# Side-chain swaps in a nanobody against a DNA methyltransferase

The target is a site-specific, adenine-specific DNA methyltransferase from Enterobacterales.

Target sequence, possibly a single domain: MRYPGGKGKCYQRLINLMPKHDTYIETHLGGGAVMRNKLPADRNIGIDLDQQVIDLWHGIDDVSCELVRGDAIAYLSTYSYQGNELVYADPP

Starting nanobody, numbered sequentially along the chain: EVQLVESGGGLVQPGGSLRLSCAASGRTSSIYFMGWYRQAPGKGRELVAGIFSSDGSTGYADSVKGRFTISRDNAKNTLYLQMNSLRPEDTAVYYCAFFPGGLISLGEGSFGYWGQGTLVTVSS

Here is the predicted structure of the unmutated complex.
Amino acid sequence: MRYPGGKGKCYQRLINLMPKHDTYIETHLGGGAVMRNKLPADRNIGIDLDQQVIDLWHGIDDVSCELVRGDAIAYLSTYSYQGNELVYADPP
Amino acid sequence: EVQLVESGGGLVQPGGSLRLSCAASGRTSSIYFMGWYRQAPGKGRELVAGIFSSDGSTGYADSVKGRFTISRDNAKNTLYLQMNSLRPEDTAVYYCAFFPGGLISLGEGSFGYWGQGTLVTVSS
Repeated sequence: MRYPGGKGKCYQRLINLMPKHDTYIETHLGGGAVMRNKLPADRNIGIDLDQQVIDLWHGIDDVSCELVRGDAIAYLSTYSYQGNELVYADPP
Repeated sequence: EVQLVESGGGLVQPGGSLRLSCAASGRTSSIYFMGWYRQAPGKGRELVAGIFSSDGSTGYADSVKGRFTISRDNAKNTLYLQMNSLRPEDTAVYYCAFFPGGLISLGEGSFGYWGQGTLVTVSS
């Protein structure tokens, strides 16, 4: 059964379950419902393979997010972990 | 509740192969991401390979791409890591991790299900 509404309160429930973190990484940024609705961490990183998604985000003035076009697992494997990172993945 | 047990580690010569297994027990129907991580002595834990349950897509760290293959057997509820062309730099404790929902940990944390690890030593 698909979720009623499709876009509703799923991201809010996820946000409420998140442990404390200083860096937030979203690996399949897309429209970024979680990134946009979550209280920003000190550092916020959005990753997407789709250049159109990256281009859309460059045009958004009121959200500060480091943007990465690339493969999520390749990026994460080279990330220098400090221990305070939270990764959210919502692949298509 | 999910419990994970890794096996298949051991001592192997450079250029050799090992296959790691991660046997899962309990309810895995809500698992969204399954991954193999490794931790070399004195280093942080790093993601090596992962598979998404939604479409079965896989990804790999650049350091292992072309040498390691992640796969799963849903009937046996088991995740595998086939490791070929092993190098001394692959020496580490290997952990499997299963994550309900889309939250993935890059280090030790209170969420996700983790095994206790299996040691792989690549040495002549």

All structures and outcomes here come from computation, not experiment.

## 1. G59H and F111G

Once G59H and F111G are in the binder, predicted affinity is lower than for the baseline, the best design so far, which here is the starting one. G59 in CDR2 only grazes target I73, while F111 in CDR3 rests on target P19 and L86. The mutant cannot be placed reliably, so added bulk and a lost ring are both possible causes.

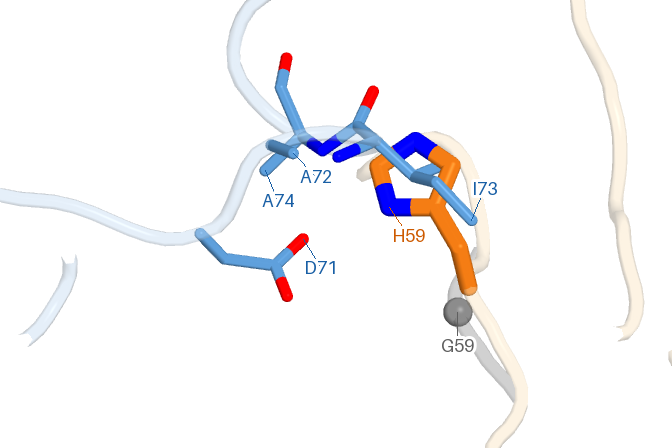
G59H, overlaid on the baseline pose near target D71, A72, I73 and A74, with the old side chain gray, the new one orange and target residues blue. Each close-up shows one of several predicted models, with close polar atoms joined by dashes; only those that persist from model to model count as bonds in the text.

## 2. I104M

With I104M, predicted binding comes out weaker than for the baseline. I104 in CDR3 lies against target strand residue V87, and their backbones share a hydrogen bond. The mutant's pose is uncertain, but flexible methionine may support this pairing less well than β-branched isoleucine.

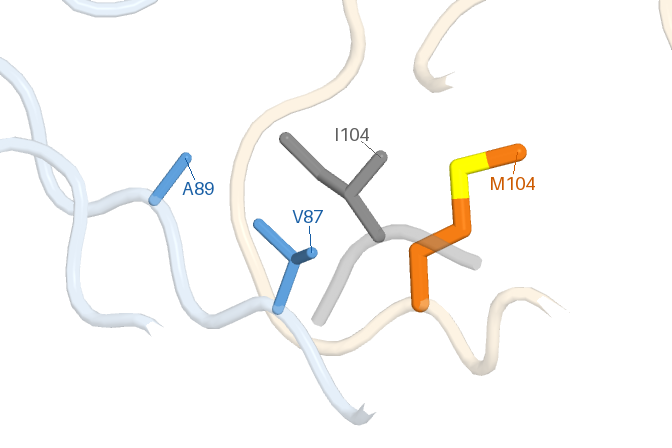
I104M beside target V87 and A89.

## 3. S54Y

With S54Y, the binder's predicted affinity falls. S54 in CDR2 just reaches target P91 and P92. Tyrosine can stack on proline, but no dependable pose emerges to show that here or to explain the loss.

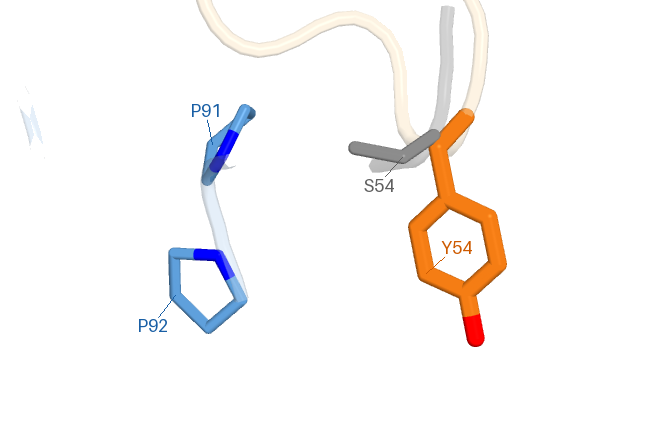
S54Y, overlaid on the baseline pose near target P91 and P92.

## 4. G50L and L103F

When G50L and L103F are applied, the model suggests that contact with the target should weaken. G50 in CDR2 skims target I73, and L103 in CDR3 nestles among target L14, M18, L86 and Y88. Both swaps add volume, so crowding is plausible, though the mutant's placement is unresolved.

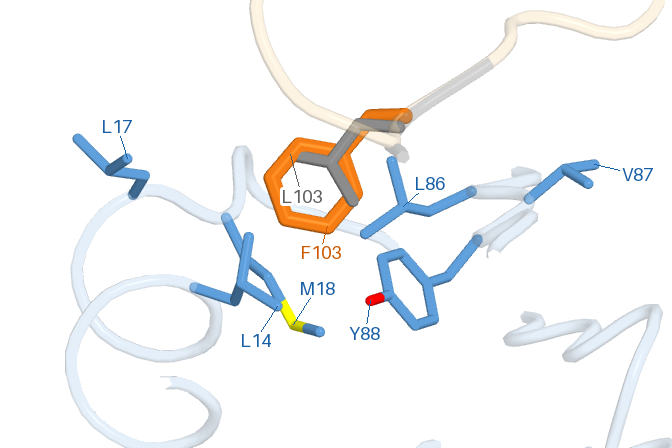
L103F among target L14, L17, M18, L86, V87 and Y88.

## 5. G50L and F52M

Of the baseline and the G50L/F52M mutant, the better predicted binder is the baseline. F52 in CDR2 sets its ring against target H28, I73, A89 and P91, and methionine lacks that flat face. With no trustworthy pose and G50L present again, neither swap can be singled out.

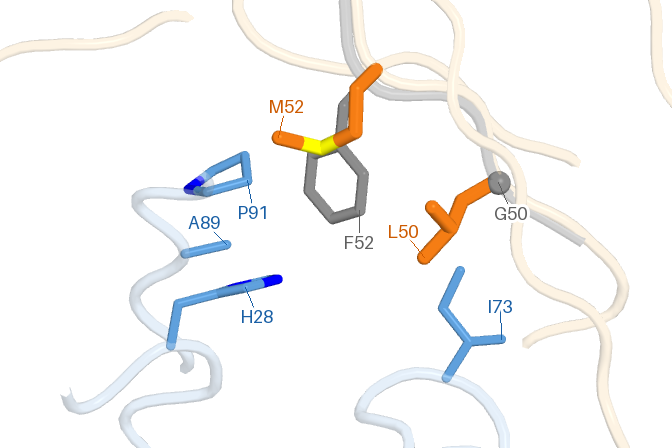
F52M and G50L, overlaid on the baseline pose near target H28, I73, A89 and P91.

## 6. F52Y and L106K

The computed verdict on F52Y with L106K is reduced binding. L106 in CDR3 covers target L76, Y79, Y81, E85 and V87, a mostly nonpolar patch. Lysine brings a charge to it, while tyrosine adds a hydroxyl at binder position 52. Either could be costly to bury, but the mutant's geometry is unclear.

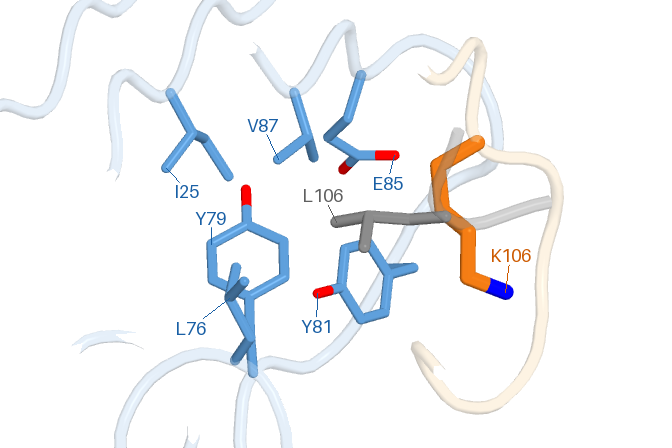
L106K with target I25, L76, Y79, Y81, E85 and V87.

## 7. I104F and L106V

Once I104F and L106V are in the sequence, predicted affinity is about unchanged, and the baseline stays. Both binder positions contact target V87, so a larger side chain at one might offset a smaller one at the other. That is conjecture, since the mutant has no reliable pose.

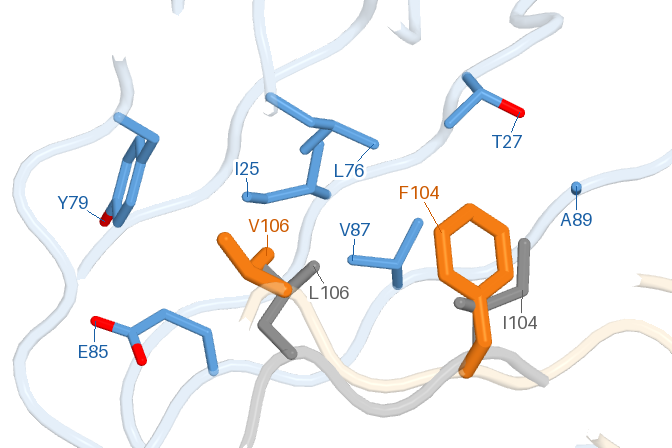
L106V and I104F with target I25, T27, L76, Y79, E85, V87 and A89.

## 8. S54R and E108P

With S54R and E108P, predicted binding comes out much stronger than for the baseline. Where serine hardly met the target, R54 forms a salt bridge with target D90. In CDR3, E108 had no stable partner, whereas P108 rests against target Y81 and may stiffen the loop. Either gain could matter, and both swaps enter the new baseline.

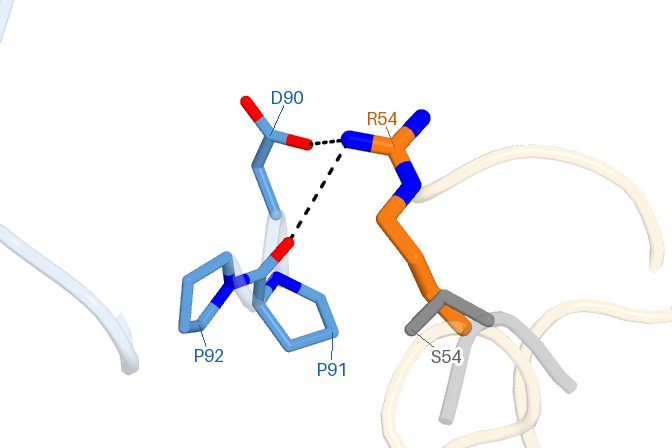
S54R near target D90, P91 and P92.

## 9. F52L and S105A

With F52L and S105A, predicted affinity falls sharply. Leucine removes the ring that meets target H28, I73, A89 and P91, while alanine removes a hydroxyl from a CDR3 residue that only brushes target Y81. The ring seems the larger sacrifice, but the pose is uncertain and the swaps are not separated.

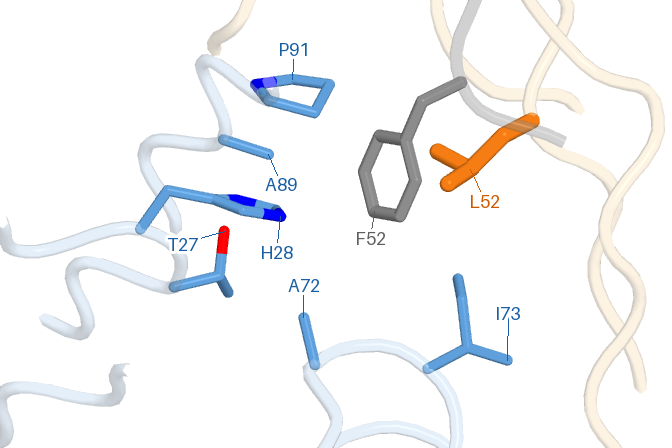
F52L amid target T27, H28, A72, I73, A89 and P91.

## 10. G107H

When G107H is applied, binding is expected to weaken. G107 in CDR3 scarcely touches target Y81. Histidine does settle against that ring, but binder P108 loses its own contact with it. The new contact apparently comes at a neighbor's expense, and the loop may also need glycine's backbone freedom.

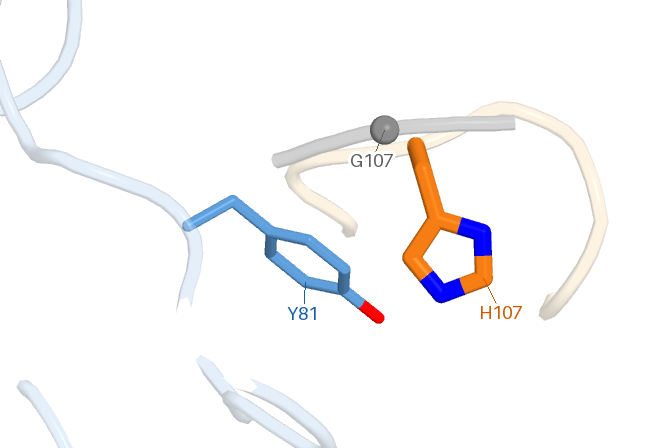
G107H beside target Y81.

## 11. R54L and S105A

Of the baseline and the R54L/S105A mutant, the baseline is predicted to bind far better. Leucine gives up the salt bridge to target D90 and merely skims target P91 and P92. Binder A105 has no lasting contact, and P108 comes away from target Y81. The lost charge is a likely cause, although S105A may contribute, as it may in mutant 9.

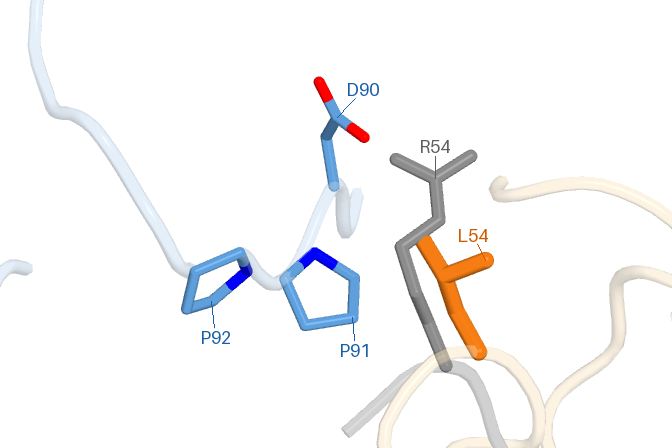
R54L near target D90, P91 and P92.

## 12. G102K and F111L

The computed verdict on G102K with F111L is improved binding. In CDR3, K102 keeps glycine's backbone hydrogen bond to target A89, lies along target Y88 and D90, and forms a salt bridge with D90. Lysine's hydrocarbon stem and charged tip seem well matched to these neighbors. L111 rests on target P19, whereas the baseline's F111 rests on target L86.

Elsewhere, binder L103 reaches target L17, and framework residues G44 and R45 gain backbone hydrogen bonds to target S80 and Y81, respectively. The credit cannot be divided, and both swaps join the baseline.

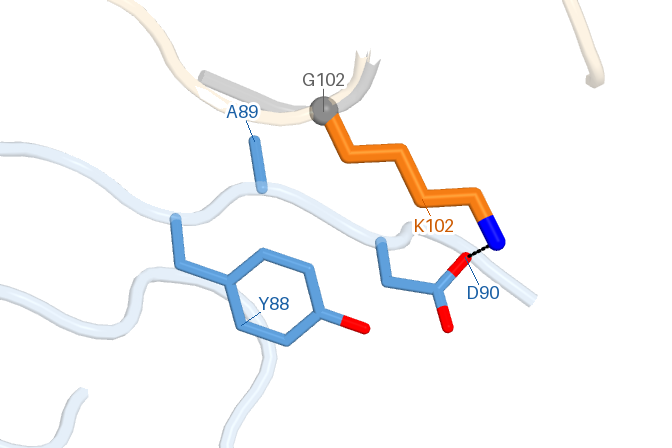
G102K beside target Y88, A89 and D90.

## 13. F52Y and L103V

Once F52Y and L103V are in the sequence, predicted affinity is much lower. Y52 holds on to target P91 but loses H28, I73 and A89. The shorter V103 keeps target L14 and L86 but loses L17, M18 and Y88. The framework hydrogen bonds and P108's packing on target Y81 also go, suggesting that the whole interface loosens.

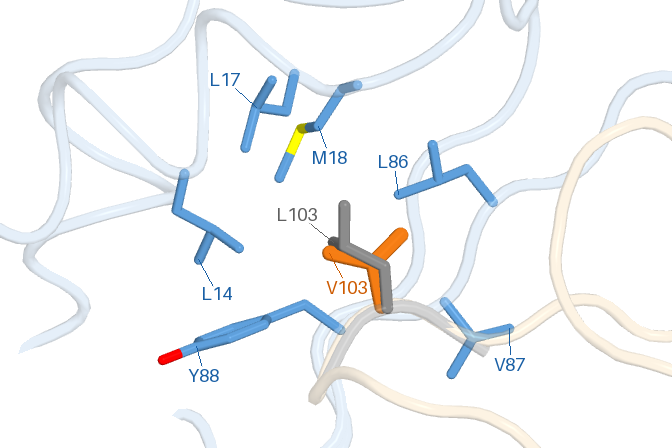
L103V among target L14, L17, M18, L86, V87 and Y88.

## 14. L103I and S110F

With L103I and S110F, predicted binding comes out far weaker than for the baseline. Isoleucine retains target L14, M18 and L86 but misses L17 and Y88. In CDR3, F110 leans on target P19, which serine only grazed. Isoleucine is leucine's size but branches earlier, so shape may matter at 103, although F110 could share the blame.

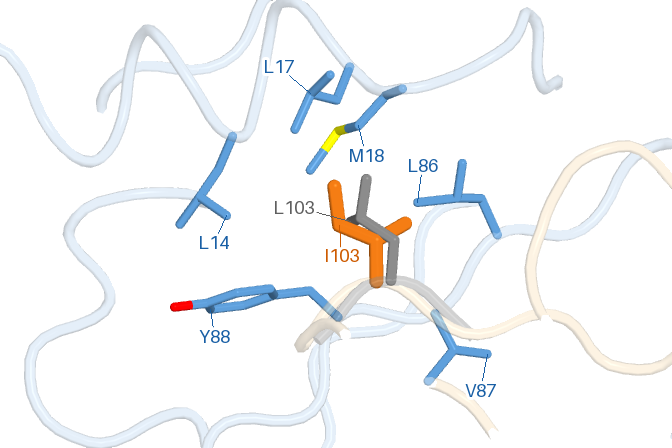
L103I among target L14, L17, M18, L86, V87 and Y88.

## 15. F52G

With F52G, predicted affinity falls steeply. This lone swap deletes the side chain that meets target H28, I73, A89 and P91, and the mutant cannot be positioned with confidence. Together with the other swaps at 52, it suggests that phenylalanine anchors CDR2.

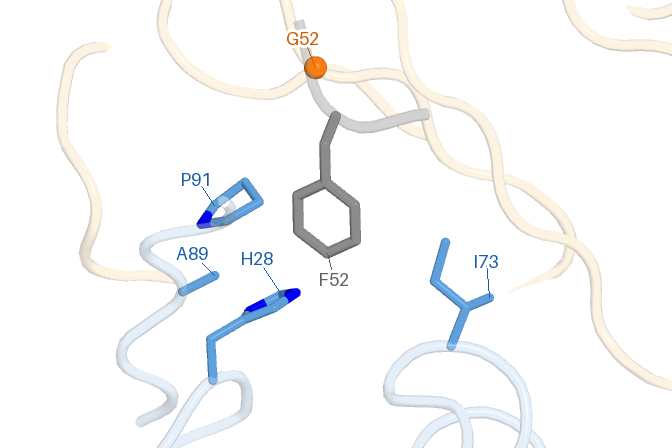
F52G near target H28, I73, A89 and P91.

## 16. I104Y and S110G

When I104Y and S110G are applied, binding is expected to weaken greatly. Y104 preserves the packing and backbone bond with target V87 and also reaches target A89, while G110 loses serine's light touch on target P19. The framework hydrogen bonds disappear, as does one from P108's backbone to target Y81. The cause may be a shifted loop rather than the ring itself, since mutant 7 carries F104 without a net loss.

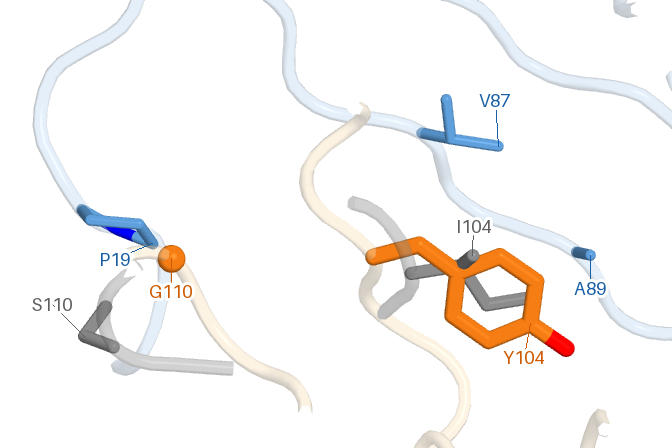
I104Y and S110G with target P19, V87 and A89.

## 17. G50R and L111V

Of the baseline and the G50R/L111V mutant, the better predicted binder is the baseline, by a wide margin. Arginine puts bulk and charge beside target helix residue I73, and valine shortens the side chain resting on target P19. No credible pose is available, but crowding at 50 would also fit both G50L mutants.

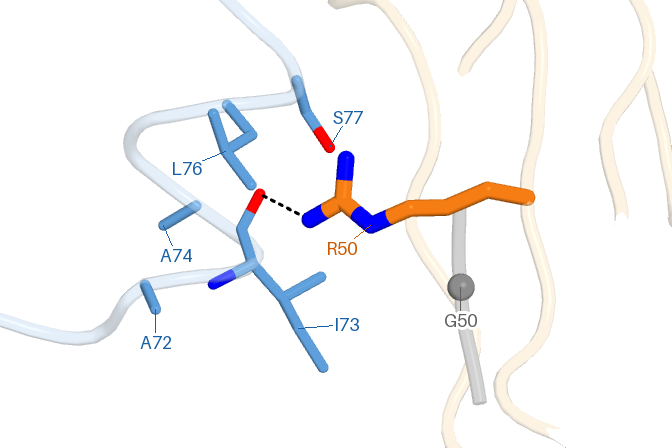
G50R near target A72, I73, A74, L76 and S77.

## 18. I31T

The computed verdict on I31T is improved binding, and the mutant becomes the baseline. Neither isoleucine nor the smaller, more polar threonine at this CDR1 position touches the target consistently, so the contacts do not explain the gain.

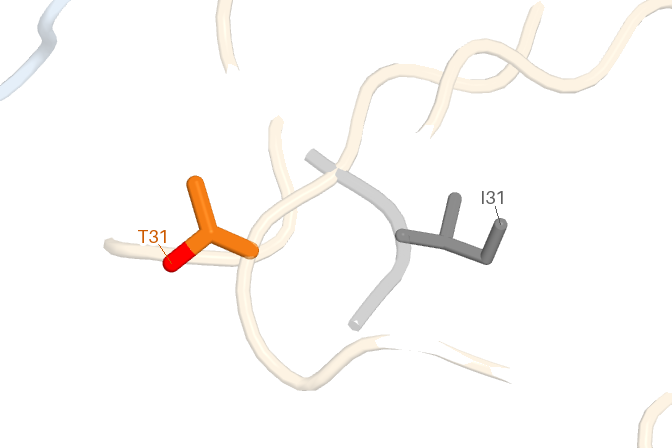
I31T, with the old binder overlaid on the new pose and no target residue close enough to draw.

## 19. P108L and S110A

Once P108L and S110A are in the sequence, predicted affinity is much lower. L108 hardly reaches target Y81, losing proline's packing and backbone hydrogen bond, and A110 slips away from target P19. Binder D55 gains contact with target P91, but L103 loses target L17. Proline may hold CDR3 in shape, though this pair does not isolate its role.

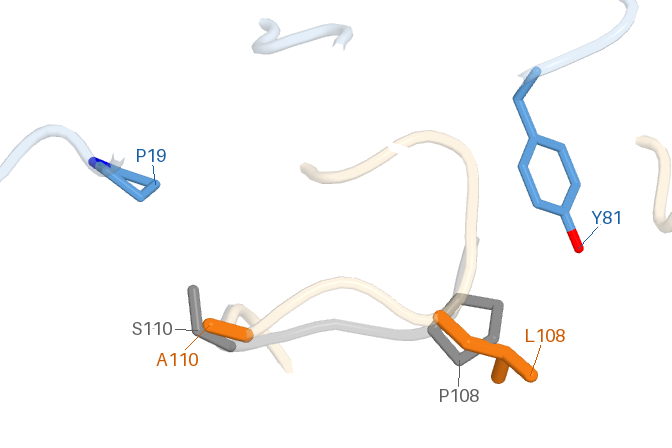
P108L and S110A with target P19 and Y81.

## What the target wants from a binder

The best design overall is mutant 18, carrying I31T, S54R, G102K, E108P and F111L. Its modelled interface is confident, and it is predicted to bind far better than the starting nanobody.

Final sequence: EVQLVESGGGLVQPGGSLRLSCAASGRTSSTYFMGWYRQAPGKGRELVAGIFSRDGSTGYADSVKGRFTISRDNAKNTLYLQMNSLRPEDTAVYYCAFFPGKLISLGPGSLGYWGQGTLVTVSS

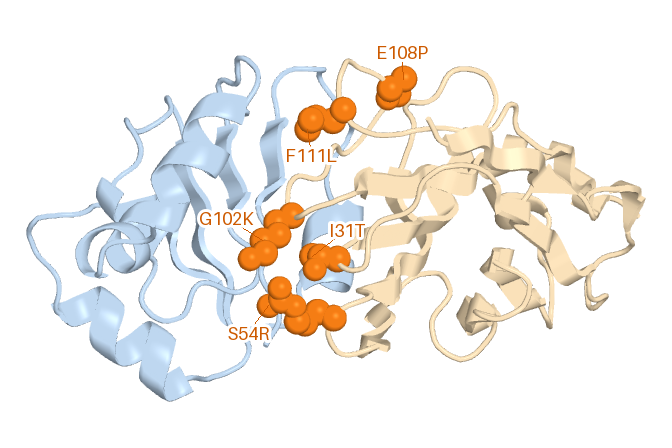
The final complex, with the target pale blue, the binder pale orange and side chains that differ from the start as orange spheres.

The predictions favor a well-fitted hydrophobic core. Binder F52 offers a plain aromatic ring to target H28, I73, A89 and P91, while F33 and L47 also cover I73. Binder L103 fits among target L14, L17, M18, L86 and Y88, and L106 covers target L76, Y79, E85 and V87. The backbones of binder K102 and I104 bond to target A89 and V87, respectively.

Around this core, they favor long, positive side chains at binder positions 54 and 102, facing target D90, with proline at 108 against target Y81 and leucine at 111 against target P19. These arrive in pairs, so their individual worth is uncertain. Threonine at 31 is favored for reasons the contacts do not reveal.

The predictions disfavor removing F52's ring or adding bulk at G107. Less certainly, because the swaps come with partners, they disfavor enlarging G50, reshaping L103, putting a charge at 106 and replacing R54 or P108. An added contact is no guarantee of better predicted binding when existing ones are lost along the way.